User: The target is the regulatory protein RecX from Pasteurellaceae.

Target sequence: MSSLAFNYIVNLLSRREYSEFELRNKMQEKNFSEEEIDDALSRCQAKNWQSDRRFSENYLNSRVQKGYGVGRIRQELRQLKGVSSDIIDEVLMESEIDWYEMAENLLRKKFPNYNEQQTPKMKQKIWQYMLSHGFRSDEFADLIGQNQSEWD

Starting minibinder: SSEGVSEEEIKEAIKDLREAMSDDLSDEERKKLIEKIGKKYAKNKLLKEIAEKLFGKDFEKAMKQMIIGDFEDDKEIAKEWLKAMIRELKKYL

Structure prediction before any mutation:
Amino acid sequence: MSSLAFNYIVNLLSRREYSEFELRNKMQEKNFSEEEIDDALSRCQAKNWQSDRRFSENYLNSRVQKGYGVGRIRQELRQLKGVSSDIIDEVLMESEIDWYEMAENLLRKKFPNYNEQQTPKMKQKIWQYMLSHGFRSDEFADLIGQNQSEWD
Amino acid sequence: SSEGVSEEEIKEAIKDLREAMSDDLSDEERKKLIEKIGKKYAKNKLLKEIAEKLFGKDFEKAMKQMIIGDFEDDKEIAKEWLKAMIRELKKYL
């Protein structure tokens, strides 16, 4: 009954952090009732065993290390992990991540010659790659081809 | 069209998403399948609403860029996007 739902969620949390949304989905797949799910989650949250804020902090750090920018990580936390916008905003505000440095790191990794002269087609390819990874244009656009040999 | 989606169309959409997660697809086959999925979603109001919720209004381009790029960099996240689409579709079965 309630002990089965609680034991299930505790076993999941012993392995890694989960968002509340992720846990609700897994428990619904196991056909636990909403009342059982609410009770199990409330008990874990009261003990601070589940926290969307702690989950989001860990998730943010992991995705930054994989080269993702703020726009992509926010979209993932909101749409895939079900974390509230308020929590996402707080986590991002307190993180003190240098998104300009992160954008340059990704450029260096994926396009080693990014700062040399590029064809317009290659500039567009690099620009679209960076946008798809969640970076803003002001974080990277001026870096592309900055060492051009043109006299302008 | 403003027409609804049939149960058969939903099941076919789910099948396509599951195939797109397959490790057996070549990069070109996966790209073509993702494009096919995006075009199908653009033609139906319900499917369009699901895609816009997850990927924004320019979802055909975003789905292609994000999902294909993710399969190169992080297959787990790529599959999570496809599973999220499946989860939304299952609400209508």

Expert: Every statement about binding here rests on computed structures and their computed interfaces, not on measurement.

User: The first round changes the binder's Q to E at position 65, in helix 4, where the glutamine only grazes the target's S132. What happens?

Expert: Affinity is expected to stay about the same. E65 has no lasting contact with RecX, which suggests that the original touch contributes little. The starting sequence remains the working design.

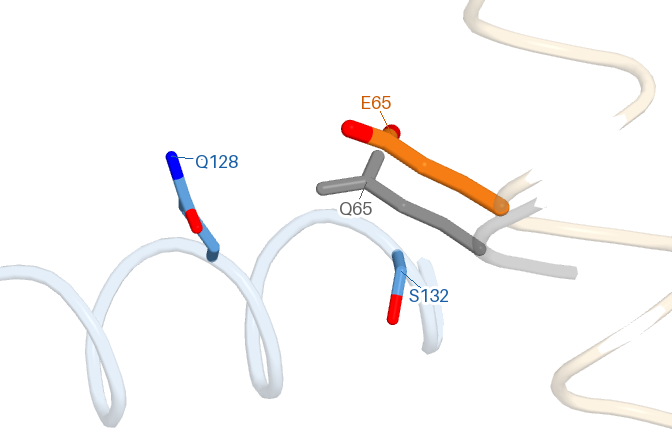
Q to E at binder position 65 near the target's Q128 and S132, with the old side chain gray, the new one orange and target residues blue. Here and below, any dashes link polar atoms that lie close in one sampled model; only those that persist from model to model count as bonds in the text.

User: What about D to F at position 74? This loop aspartate forms salt bridges with the target's R63 and K66.

Expert: The variant is predicted to bind far more weakly, and it is dropped. It has no reliable docked arrangement, so its contacts cannot be read. Phenylalanine probably fails by putting a bulky, uncharged ring where two positive side chains had an acidic partner.

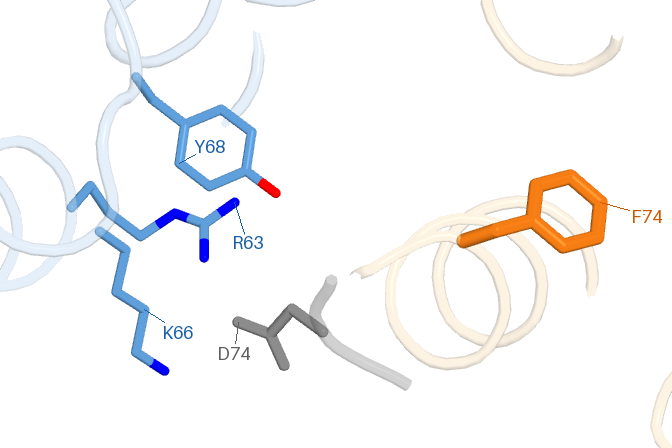
D to F at position 74, overlaid on the earlier design's pose, with the target's R63, K66 and Y68.

User: Next come D to E at position 70 and R to Q at position 87. D70, in helix 4, pairs with the target's R72, while R87, in helix 5, rests against its N25.

Expert: Together they are expected to reduce affinity, so neither is kept. E70 bridges to both R63 and R72 of RecX but also comes close to its negatively charged E76, and Q87 loses touch with the target. Repulsion may outweigh the added salt bridge, or the lost contact may matter. This round cannot separate the two.

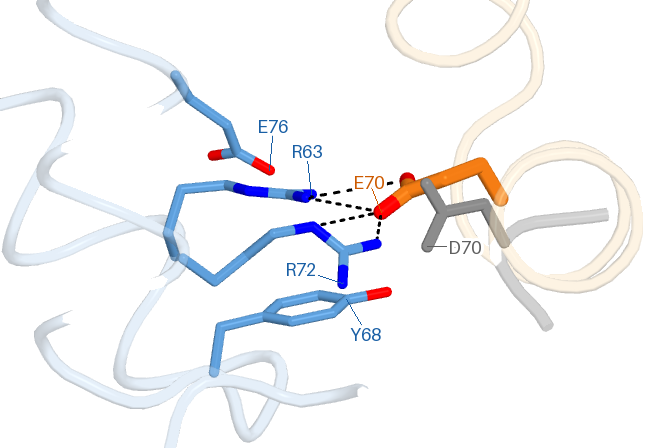
D to E at position 70, with the target's R63, Y68, R72 and E76.

User: And E to K at position 80? This helix 5 glutamate forms a salt bridge with the target's K81, but also lies near its like-charged E22.

Expert: A large loss of affinity is predicted, and the working design keeps E80. The variant finds no dependable placement on RecX. Reversing the charge could relieve repulsion from E22, but it would also turn attraction to K81 into repulsion, and the latter seems to count for more.

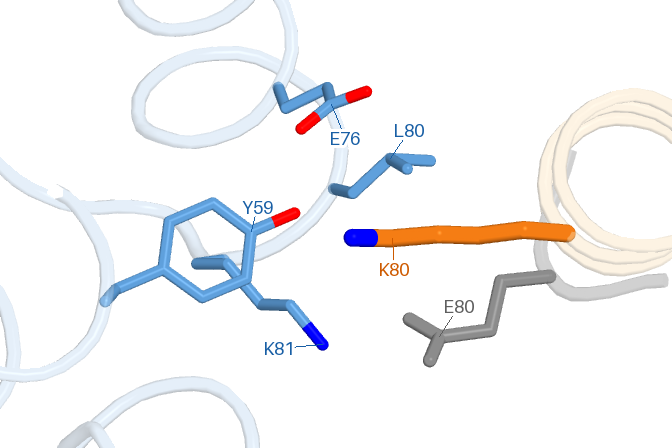
E to K at position 80, overlaid on the earlier design's pose, with the target's Y59, E76, L80 and K81.

User: Now take D to A at position 74 with I to T at position 77. D74 pairs with the target's R63 and K66, and I77, in helix 5, leans on that same R63.

Expert: This variant is predicted to bind more weakly and is set aside. A74 makes no steady contact, and T77 only brushes the target's R63, R72, E76 and L80. The binder's I68 newly meets S132 of RecX, apparently without making up the difference. Losing the salt bridges and shrinking a hydrophobic side chain are both plausible causes.

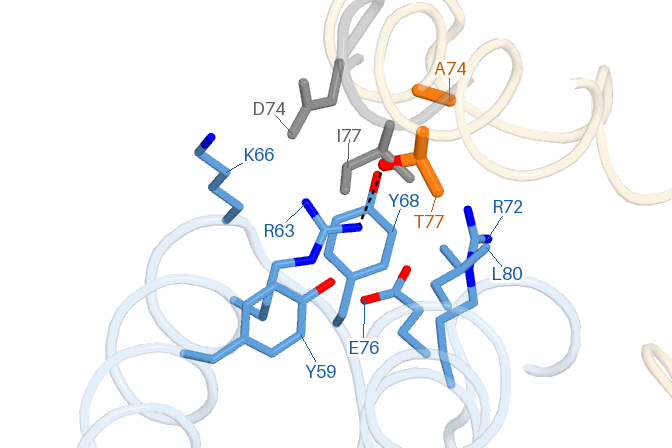
I to T at position 77 and D to A at position 74, with the target's Y59, R63, K66, Y68, R72, E76 and L80.

User: What does D to W at position 70 do, given the aspartate's salt bridge with the target's R72?

Expert: It leaves the expected affinity essentially unchanged, and D70 stays. The tryptophan lies against the target's R72 and Q75. Aromatic rings can associate well with arginine, so this packing may compensate for the lost charge pair.

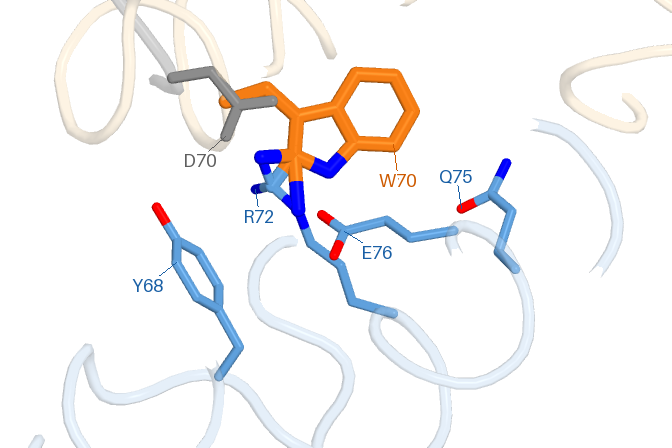
D to W at position 70, with the target's Y68, R72, Q75 and E76.

User: How about L to F at position 54? This helix 3 residue hydrogen-bonds to the target's Q75 through its backbone.

Expert: Binding is predicted to be about as tight as before. F54 keeps the backbone bond and adds contact with the target's Q79, but a ring against that polar side chain seems to offer little. The working design retains leucine.

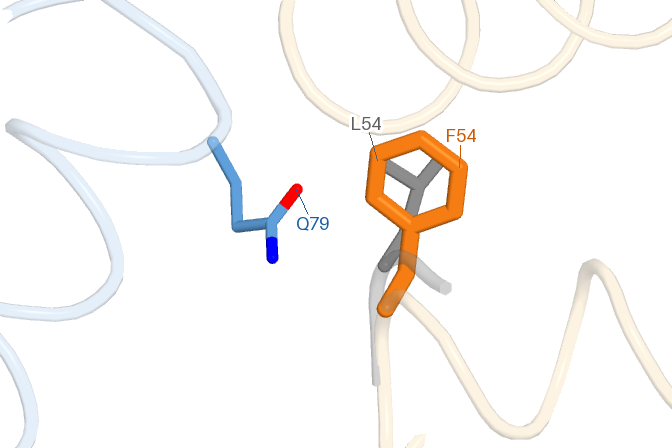
L to F at position 54, with the target's Q79.

User: The next round combines W to K at position 81 with L to Q at position 93. W81, in helix 5, nestles against the target's Q75, Q79 and L80. L93, the binder's last residue, has no regular contact with RecX.

Expert: The pair is expected to reduce affinity sharply and is discarded. No trustworthy complex emerges. Losing the broad tryptophan surface is the likelier cause, although the mutation at position 93 could affect the binder's own fold.

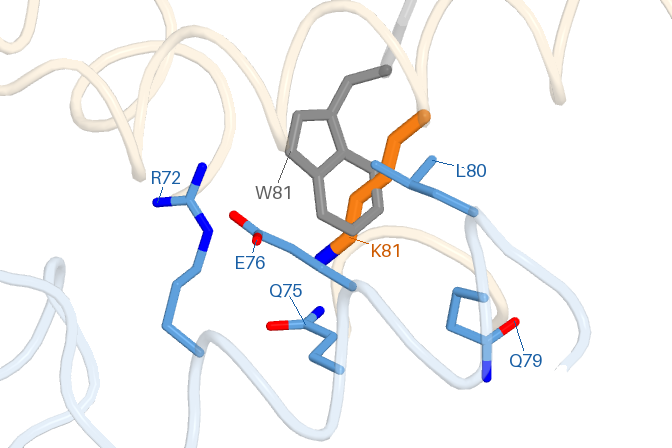
W to K at position 81, overlaid on the earlier design's pose, with the target's R72, Q75, E76, Q79 and L80.

User: What about D to E at position 70 with W to Q at position 81? The old residues meet the target's R72 and its Q75, Q79 and L80, respectively.

Expert: Much weaker binding is predicted, so the working design stands. The binder's placement is again uncertain. Since the earlier variant carrying E70 still docked, suspicion falls on replacing W81, whose large ring glutamine cannot mimic. Neither tryptophan substitution appears alone, so this remains an inference.

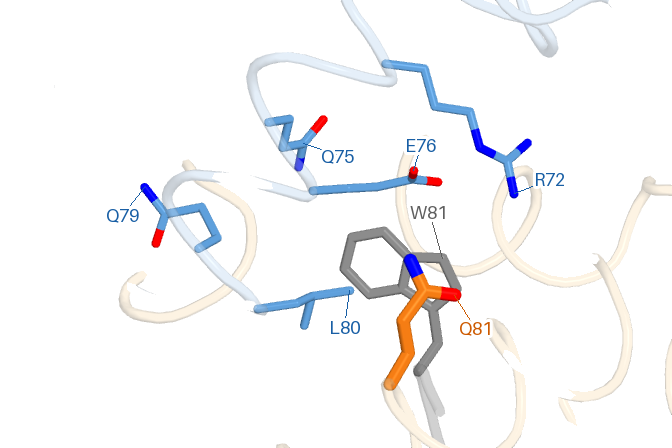
W to Q at position 81, with the target's R72, Q75, E76, Q79 and L80.

User: Next is L to T at position 54, the residue whose backbone bonds to the target's Q75. How does it fare?

Expert: No real shift in affinity is expected, and L54 stays. T54 makes only glancing contact with Q75. With a larger and a smaller side chain both tolerated, and even the hydrogen bond apparently dispensable, this position looks peripheral.

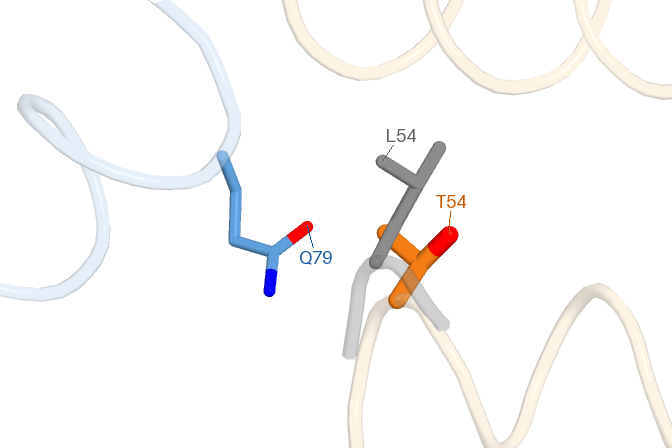
L to T at position 54, with the target's Q79.

User: And D to W at position 73? This helix 4 aspartate has a salt bridge to the target's K110 and a hydrogen bond to its H133.

Expert: That mutation is expected to reduce affinity greatly and is not adopted. The variant settles into no convincing position. Tryptophan cannot replace the carboxylate's polar interactions and may be too bulky here, even though it is tolerated at nearby position 70.

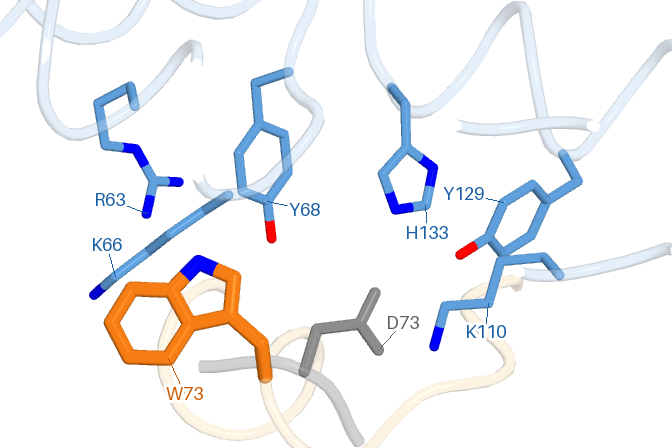
D to W at position 73, overlaid on the earlier design's pose, with the target's R63, K66, Y68, K110, Y129 and H133.

User: Now consider M to Q at position 66 with G to M at position 69. Both sit in helix 4, and neither old residue consistently touches RecX.

Expert: The variant is predicted to bind more tightly and becomes the working design. Q66 lies against the target's R72, while M69 reaches its Y129, S132 and H133. Methionine's flexible, nonpolar side chain plausibly covers surface that glycine leaves bare, and it also favors a helix more. Both mutations add contact, so neither can take sole credit.

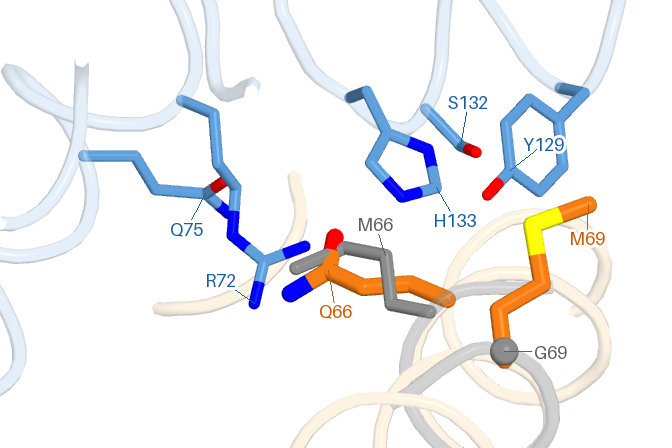
G to M at position 69 and M to Q at position 66, with the target's R72, Q75, Y129, S132 and H133.

User: What follows from A to D at position 62 with I to Y at position 77? A62, in helix 4, has no stable target contact, and I77 now rests on the target's R63 and L80.

Expert: Predicted binding is far weaker, and both mutations are rejected. D62 stays clear of RecX. Y77 meets the target's Y59 and R63 but not its L80, and the binder's E80 also loses its packing against that leucine. The larger ring may disturb the fit around L80, though the new charge at position 62 could contribute.

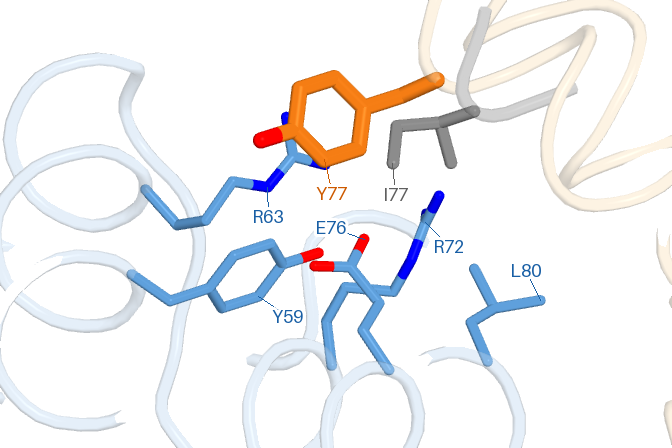
I to Y at position 77, with the target's Y59, R63, R72, E76 and L80.

User: What about A to N at position 62 alone, where the alanine makes no steady contact?

Expert: Affinity is expected to hold level, and A62 stays. N62 does not engage RecX either. This tolerance points toward the tyrosine as the previous round's problem, although neutral asparagine does not test aspartate's charge.

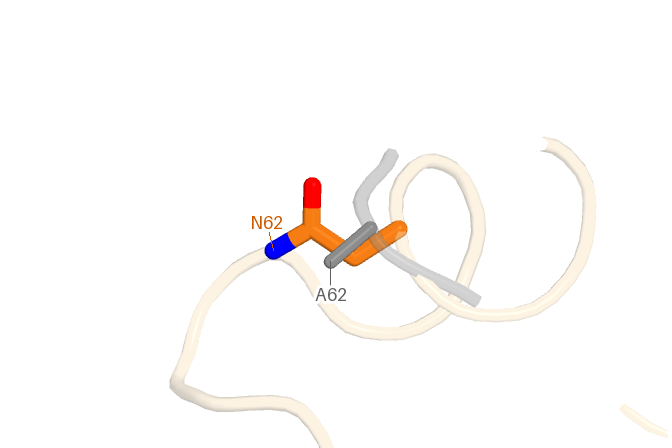
A to N at position 62, with no target residue near enough to be drawn.

User: Next is D to E at position 73. In the current working design, the aspartate hydrogen-bonds to the target's H133.

Expert: This mutation is expected to enhance affinity and is carried forward. E73 keeps the bond to H133, forms a salt bridge with the target's K110, and both hydrogen-bonds to and lies against its Y129. The binder's I77 also gains contact with E76 of RecX. Glutamate's extra methylene probably lets the same acidic group reach its partners more easily.

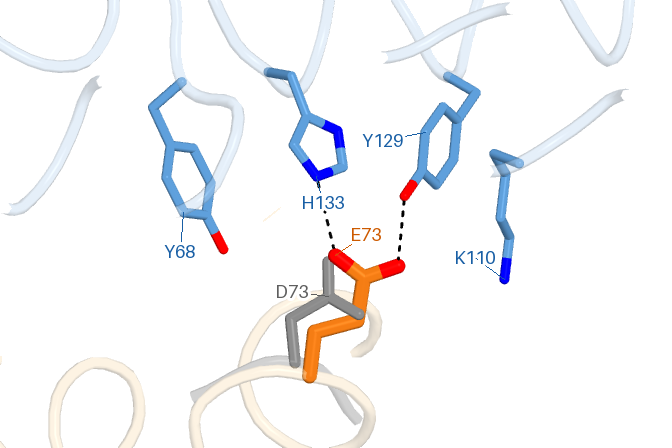
D to E at position 73, with the target's Y68, K110, Y129 and H133.

User: How about K to G at position 43, a loop residue with no persistent target contact?

Expert: Tighter binding is predicted, so G43 joins the working design. It makes no steady contact with RecX either, and the contacts do not explain the gain. Glycine might ease the loop's geometry, but that is conjecture.

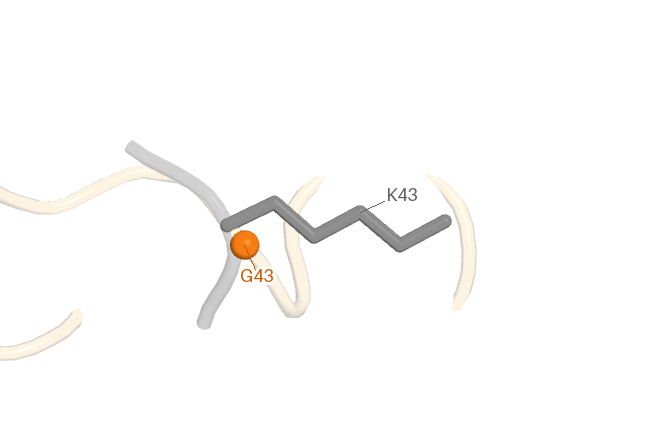
K to G at position 43, with no target residue near enough to be drawn.

User: What happens with R to N at position 87, where the arginine rests against the target's N25?

Expert: The variant is predicted to bind about equally well, and R87 stays. N87 loses the contact, which therefore seems to matter little. That hints that E70 drove the loss when it was paired with Q87, though the substitution and the surrounding design differ.

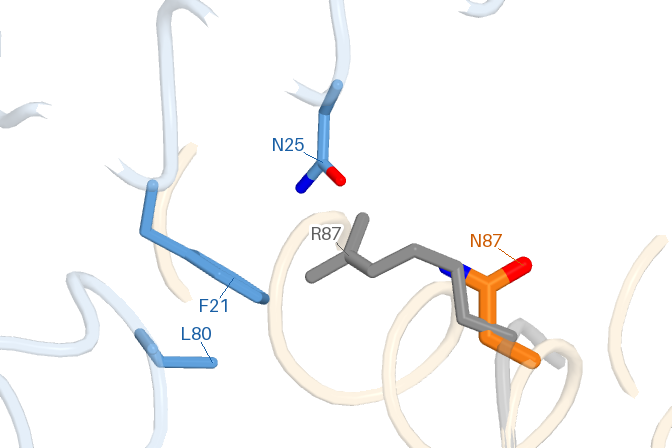
R to N at position 87, with the target's F21, N25 and L80.

User: And D to E at position 74, the loop residue paired with the target's R63 and K66?

Expert: Little change in affinity is expected, so D74 is retained. E74 preserves both salt bridges and adds a hydrogen bond to the target's Y68, to no evident benefit. Alongside the phenylalanine and alanine variants, this suggests that negative charge matters more here than length.

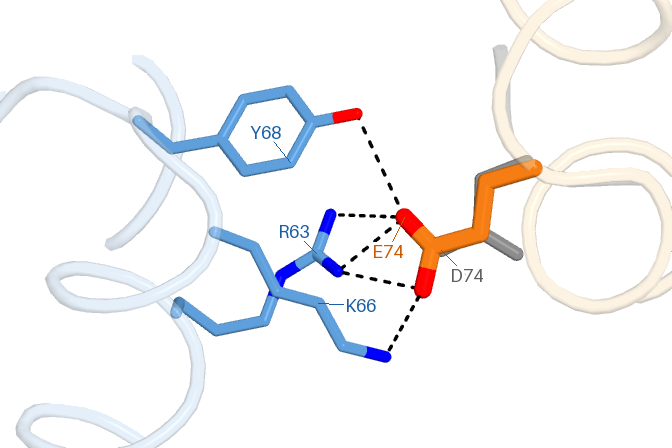
D to E at position 74, with the target's R63, K66 and Y68.

User: Which design is best overall?

Expert: It is the working design with K to G at position 43, M to Q at position 66, G to M at position 69 and D to E at position 73. It is predicted to bind far more tightly than the starting binder, with a confidently modelled interface.

Final sequence: SSEGVSEEEIKEAIKDLREAMSDDLSDEERKKLIEKIGKKYAGNKLLKEIAEKLFGKDFEKAMKQQIIMDFEEDKEIAKEWLKAMIRELKKYL

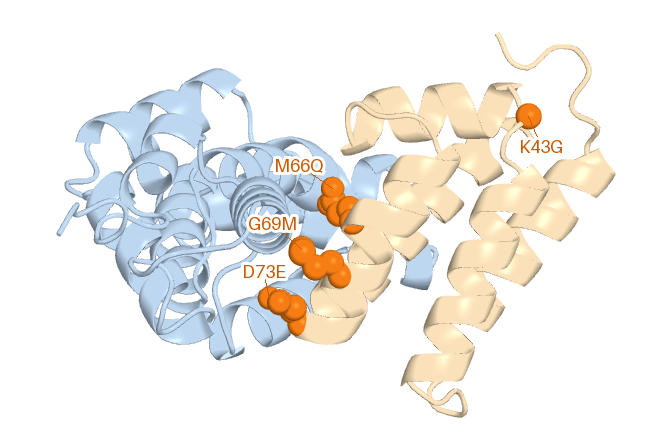
The whole final complex, with the target pale blue, the binder pale orange and side chains that differ from the start as orange spheres.

User: So what does RecX want from a binder?

Expert: The predictions favor acidic side chains at three binder positions. Position 74 takes aspartate or glutamate against the target's R63 and K66, and position 80 suits glutamate beside its K81. Position 73 prefers glutamate, which hydrogen-bonds to the target's Y129 and H133, although its salt bridge to K110 is absent from the final model.

They also favor close packing, with the binder's I77 and W81 around the target's E76 and L80, and the tryptophan extending to Q75 and Q79. The binder's M69, against the target's S132 and H133, and Q66, against its R72, are favored as a pair. Glycine is preferred at position 43 for reasons the contacts leave open.

Binder positions 54, 62, 65 and 87 each tolerate some change, and position 70 accepts aspartate or tryptophan, while glutamate there is doubtful. The predictions argue against bulky aromatics at 73 and 74 and positive charge at 80. On evidence from paired mutations only, they also discourage threonine or tyrosine at 77 and trading W81 for a polar side chain.